# Interface chemistry of a minibinder against CysZ

The starting design is a 93-residue minibinder that lays one strand alongside a strand of its target, the sulfate transport protein CysZ from Pasteurellaceae. All structures here are computed rather than measured, as is every verdict on whether an edit helps, harms or preserves binding.

Target sequence: MKRTTLTHPNPVLRGNNEMVLNYLSQVQKCIRKLEEMGLYVINVHFEHIKPKVRVQPNHNTKELEKTARAMRYILGNDGQRFDEWQMMVEGIKVVWRSYVQ

Starting design: GRIVKLRIDVILRKNGEEIKKTFYGKLAYSKDGTPYWFFGEEDPDLDPDDYVEFDSEDDEEIEKIIELMKNFIIDYFKEEGYDAEVEIYKLKQ

Backbone model:
Amino acid sequence: MKRTTLTHPNPVLRGNNEMVLNYLSQVQKCIRKLEEMGLYVINVHFEHIKPKVRVQPNHNTKELEKTARAMRYILGNDGQRFDEWQMMVEGIKVVWRSYVQ
Amino acid sequence: GRIVKLRIDVILRKNGEEIKKTFYGKLAYSKDGTPYWFFGEEDPDLDPDDYVEFDSEDDEEIEKIIELMKNFIIDYFKEEGYDAEVEIYKLKQ
Repeated sequence: MKRTTLTHPNPVLRGNNEMVLNYLSQVQKCIRKLEEMGLYVINVHFEHIKPKVRVQPNHNTKELEKTARAMRYILGNDGQRFDEWQMMVEGIKVVWRSYVQ
Repeated sequence: GRIVKLRIDVILRKNGEEIKKTFYGKLAYSKDGTPYWFFGEEDPDLDPDDYVEFDSEDDEEIEKIIELMKNFIIDYFKEEGYDAEVEIYKLKQ
């Protein structure tokens, strides 16, 4: 490749591309850690370039809810009463919805 | 169609102390047509696959859902030992 920096006059755009690639690398590390924790990804959502990973609620999320690692951050009702929880894994916000009995 | 975005101001009182909290919420219908509402300290995302928008004739239903939310918030904090004053504001669409 023979392109020089003179043909790319907007360094902000280069910075965002690098930041996105760094986030994708962090998401990969996050997902590998989630697999070790028995947590299974439903989707990865990007707010602009910042990712958030949603996992399937299961027995492991229930155990995490009993610890300081997970924090309830949303209360709601979609026909059933639910909370949403968040946890940081490899610098990535991981979230799940938990229906209240 | 539309969803409704909310700011929720709460004043909590317990043992002569007063705490002010601001929450953000959203209203829609769920996929099966029931009221769908939620709130948190940050503006929560609404998954486009999870809801049905209100139509132009739903203003009375929206107000009923807001009252349900207000009553829930009051009851939630009452179980924590607080007297709660709740004001809910619709945000611009």

On the binder's third strand, Trp37 and Phe39 form backbone hydrogen bonds with target Asn77 and Leu75, while Phe38 rests against target Ile74 and Phe82. From the binder's helix, Phe72 and Tyr76 also reach target Leu75. Each trial edits the best design so far, called the template.

## The paired strand and its surroundings

What F38I+E42L+P44I+Y76W does is sharply reduce predicted binding. In the template, Phe38 and Pro44 meet target Ile74, Glu42 pairs with target Lys93, and Tyr76 touches target Leu75. The variant cannot be placed reliably, and no single edit can be blamed.

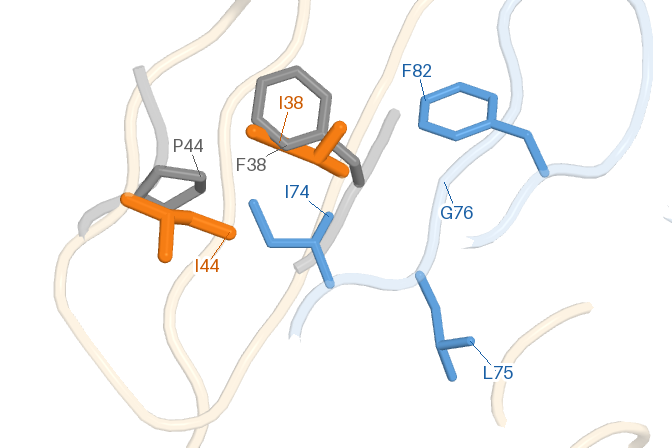
F38I and P44I near target Ile74 and Phe82, with old side chains gray, new ones orange and target residues blue. Here and below, any dashes link polar atoms that lie close in one sampled model; the description keeps to bonds found in a majority of the models.

With S30Y+T34H+W37S+F72Y, the binder is expected to bind far less avidly. The edits replace Thr34, which hydrogen-bonds to the backbone of target Asp78, and remove the ring covering target Gly76 and Asn77. No dependable complex emerges to show which change matters.

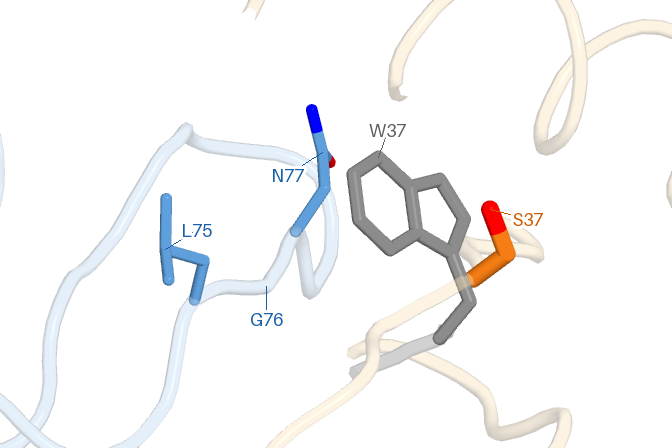
W37S, overlaid on the template's pose, near target Gly76 and Asn77.

Once W37H is made, the modelled interaction is severely undermined. Histidine could offer the same backbone hydrogen bond to target Asn77, yet the binder's position becomes uncertain. Its smaller, more polar ring probably covers the target strand less well than tryptophan does.

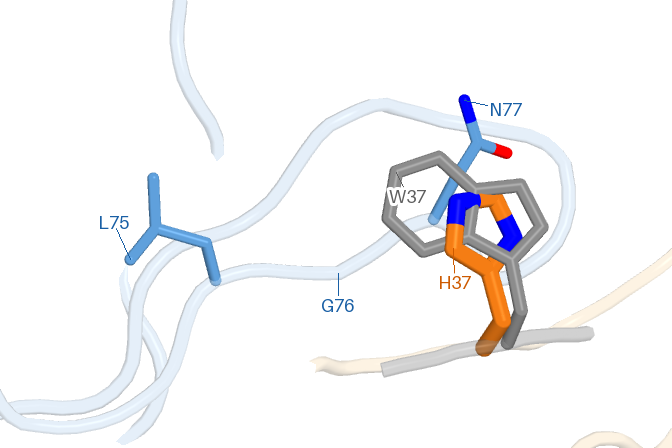
W37H, overlaid on the template's pose, beside target Gly76 and Asn77.

The effect of F39D is a steep fall in predicted binding. Phe39 lies against target Leu75, a nonpolar partner that cannot compensate a carboxylate for lost water. This mismatch is a plausible cause, although the variant has no trustworthy placement.

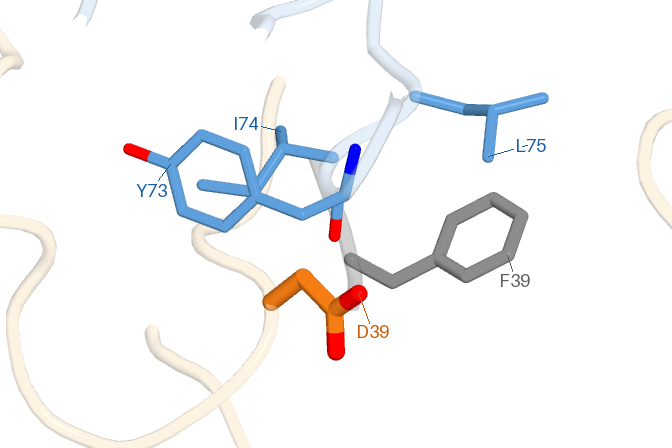
F39D, overlaid on the template's pose, near target Tyr73, Ile74 and Leu75.

With W37Y+F38Y+D55E+F72G, the binder is predicted to hold the target much less tightly. The edits alter strand rings facing target Ile74, Gly76 and Phe82, and delete the helix side chain touching target Leu75 and Arg81. The binding mode is unresolved, and the effects cannot be separated.

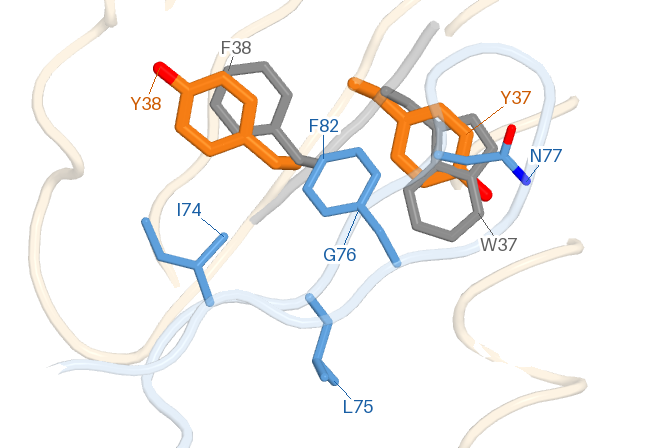
W37Y and F38Y near target Ile74, Gly76, Asn77 and Phe82.

Once F38M is made, the computed interaction is strengthened, and this variant becomes the template. Met38 keeps the contacts with target Ile74 and Phe82, and binder Tyr76 gains a hydrogen bond to target Arg72. A flexible, unbranched chain may fit this patch better than a rigid ring.

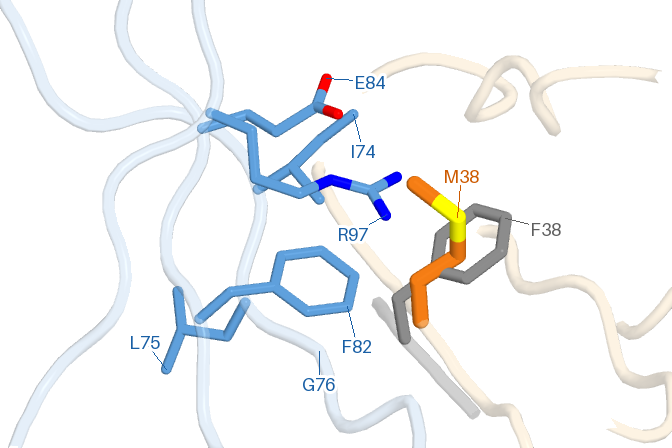
F38M beside target Ile74 and Phe82.

What S30G does is reduce predicted binding. Ser30, on the binder's second strand, only grazes target Asp78, and glycine makes no lasting contact. So small a loss hardly explains the result, though glycine may also loosen the strand.

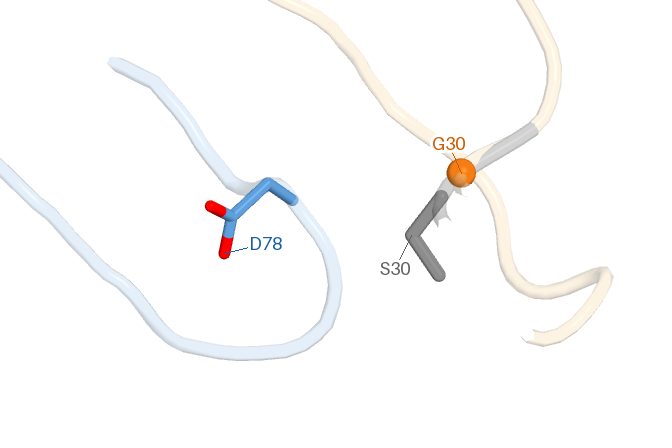
S30G near target Asp78.

With W37S, expected binding is far weaker. Serine retains the backbone hydrogen bond to target Asn77 but no longer covers that residue or Gly76. Binder Tyr76 also loses its bond to target Arg72, and contacts gained elsewhere do not compensate. Backbone pairing alone appears insufficient here.

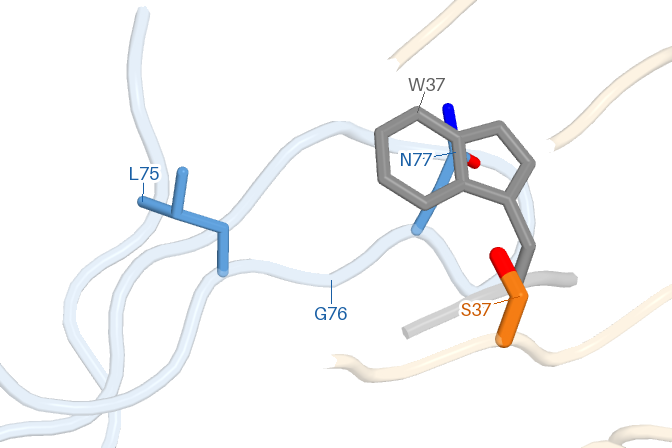
W37S beside target Leu75, Gly76 and Asn77.

## Where helix and strand meet the target

Once F72I is made, the predicted interaction is badly weakened. Phe72 reaches from the helix to target Leu75 and Arg81, whereas the shorter, branched isoleucine holds neither. Hydrophobicity seems of little use unless the side chain engages the target.

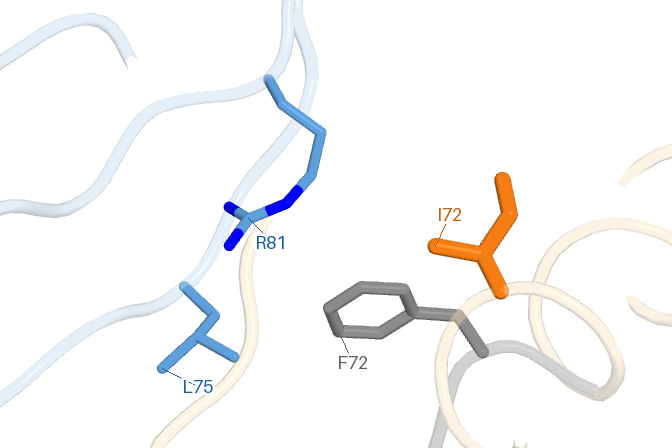
F72I near target Leu75 and Arg81.

What K31D+W37S+M38I+F72K does is greatly lower computed binding. No reliable arrangement is found. W37S is already damaging alone, and Lys72 would bring positive charge near target Arg81, but the share of each edit is unknown.

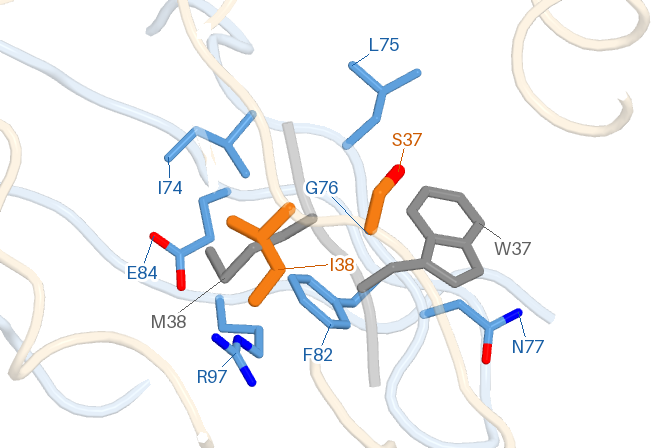
M38I and W37S, overlaid on the template's pose, near target Ile74, Asn77 and Phe82.

With Y76F, the binder is predicted to bind much as before, and the template keeps Tyr76. Phenylalanine loses the hydrogen bond to target Arg72 but leans against that residue and still touches target Leu75. The hydroxyl therefore looks dispensable.

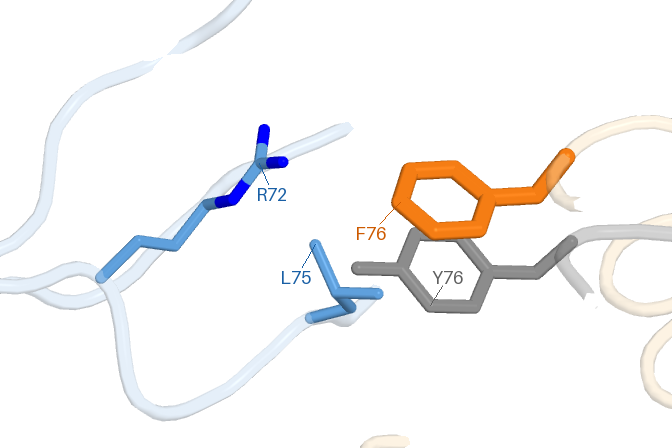
Y76F beside target Arg72 and Leu75.

Once W37F is made, the modelled interaction is greatly impaired. Phenylalanine keeps the backbone bond and side-chain contact with target Asn77 but misses Gly76, and binder Phe72 slips off target Leu75. Glycine leaves the target backbone exposed, and covering it may require tryptophan's broad indole.

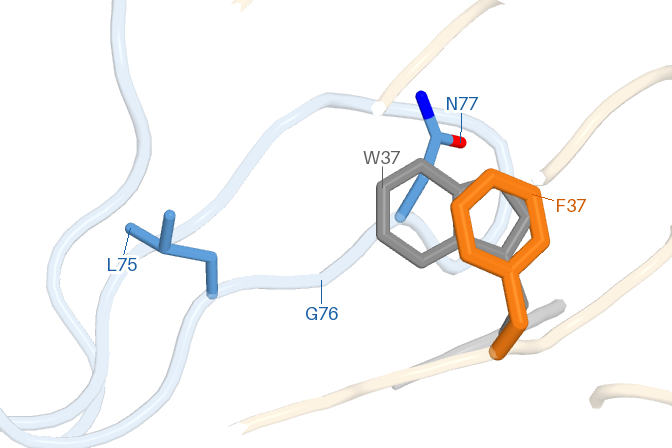
W37F beside target Leu75, Gly76 and Asn77.

What F39W+D45N+F72D+Y76R does is boost predicted binding, and all four edits enter the template. Trp39 preserves the backbone bond and nonpolar contact with target Leu75. In the binder loop, Asn45 gives up a salt bridge to target Lys52 but replaces a like-charge encounter with target Glu47 by a hydrogen bond.

On the helix, Asp72 trades aromatic contacts for a salt bridge to target Arg81, which binder Glu79 now also engages. Arg76 still touches target Leu75, forms a salt bridge with target Asp83, and hydrogen-bonds to the target backbone at Gly76 and Phe82. It lies close to target Arg72 and Arg81, a repulsion that nearby acids may offset. This polar network plausibly contributes, but no edit is tested alone.

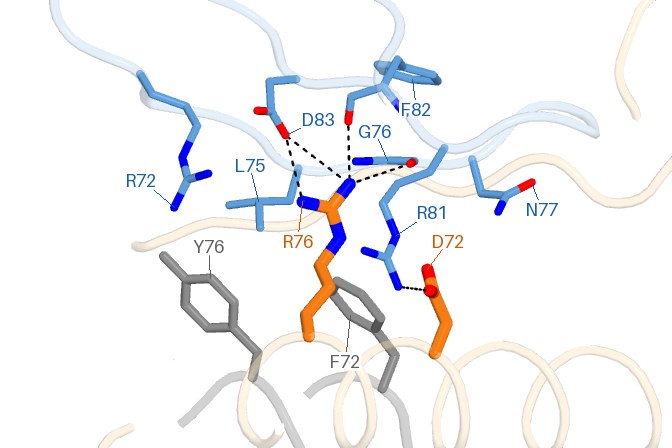
Y76R and F72D among target Arg72, Leu75, Arg81 and Asp83.

With M38K, expected binding is about the same, and the template retains Met38. Lysine also lies along target Ile74 and Phe82, consistent with a preference for flexible, unbranched chains. Its new salt bridge to target Glu84 may be balanced by repulsion from target Arg54 and Arg97.

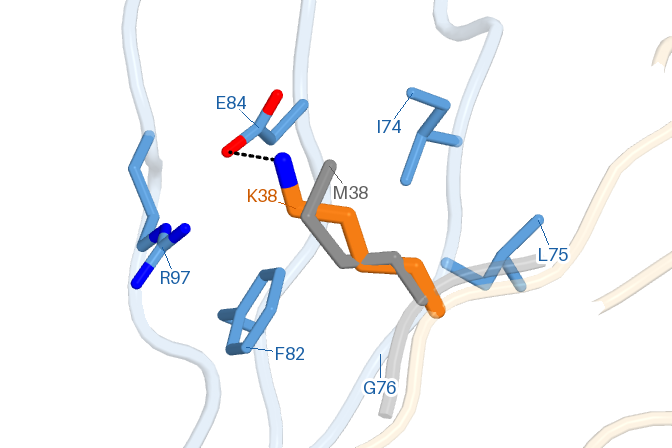
M38K near target Ile74, Phe82, Glu84 and Arg97.

## The acidic loop and the adjoining core

Once D55E is made, the computed interaction is essentially preserved, and the template is unchanged. Neither acid holds a stable contact with the target from this loop position. A hydrogen bond appears between binder Asp47 and target Asn43, without evident benefit.

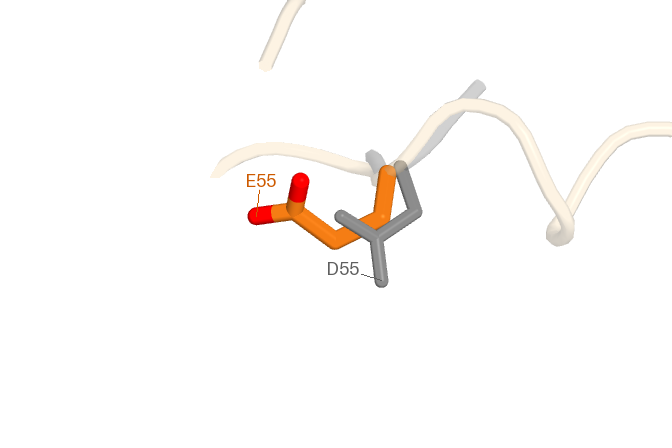
D55E, with no target residue close enough to be drawn.

The effect of E42L+P48H+R76M+E79W is a large drop in predicted binding. Methionine cannot reproduce the polar network of Arg76, nor tryptophan the salt bridge from Glu79 to target Arg81. However, binder Pro48, which meets target His45, also changes, and without a credible complex the cause stays open.

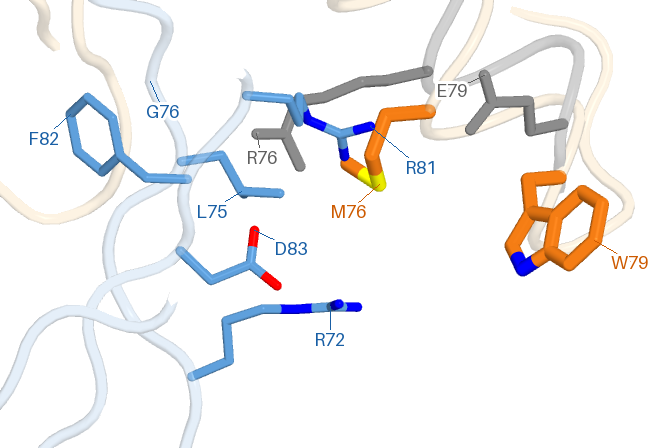
R76M and E79W near target Arg72, Leu75, Arg81 and Asp83.

With D49E, the binder is predicted to bind more avidly, and the edit joins the template. Asp49 only brushes target Asn43 and His45, whereas glutamate hydrogen-bonds to both, probably because its extra methylene supplies the reach. Binder Asp47 also gains a salt bridge to target Lys52, and Met38 a contact with target Glu84.

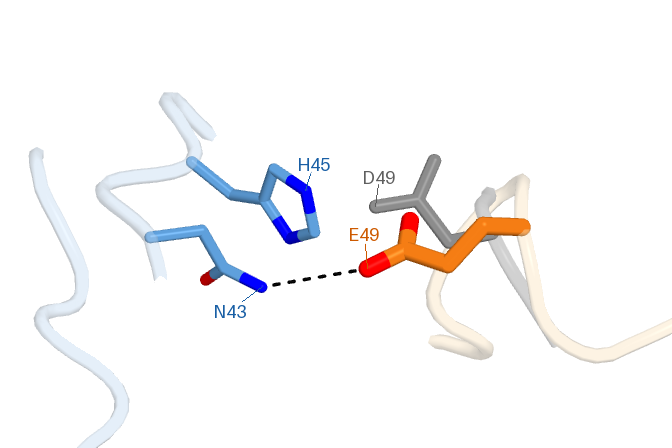
D49E beside target Asn43 and His45.

Once W39L is made, the modelled interaction is severely undermined. Leucine keeps both backbone and side-chain contact with target Leu75, so local contacts do not explain the loss. Elsewhere, binder Trp37 leaves target Gly76, Met38 leaves target Glu84, and Asp47 loses a hydrogen bond to target His45. A large ring at position 39 may help seat its neighbours.

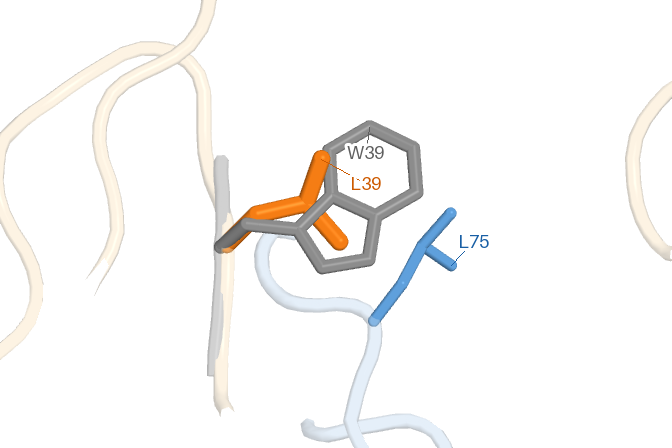
W39L beside target Leu75.

## The interface as a whole

The best design carries F38M+F39W+D45N+D49E+F72D+Y76R. Its predicted binding is far better than that of the starting design, and its interface is modelled with confidence.

Final design: GRIVKLRIDVILRKNGEEIKKTFYGKLAYSKDGTPYWMWGEEDPNLDPEDYVEFDSEDDEEIEKIIELMKNDIIDRFKEEGYDAEVEIYKLKQ

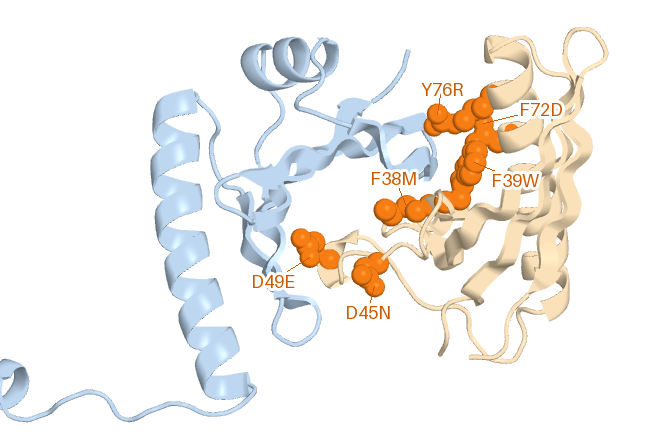
The final complex, with the target pale blue, the binder pale orange and side chains that differ from the start as orange spheres.

The predictions favor a binder strand paired with target Leu75 through Asn77. That strand does best with tryptophan at 37 over target Gly76, a flexible chain such as methionine at 38 against target Ile74 and Phe82, and a large aromatic at 39 beside target Leu75. Binder Thr34 and Tyr36 extend this surface to target Asp78.

Around this core, the predictions favor complementary polar groups. On the helix, Asp72, Arg76 and Glu79 together engage target Arg81 and Asp83. In the loop, Asn45 faces target Glu47, and Glu49 reaches target Asn43 and His45. The predictions argue against smaller residues at binder position 37, aspartate or leucine at 39, glycine at 30, and a side chain at 72 that loses touch with the target.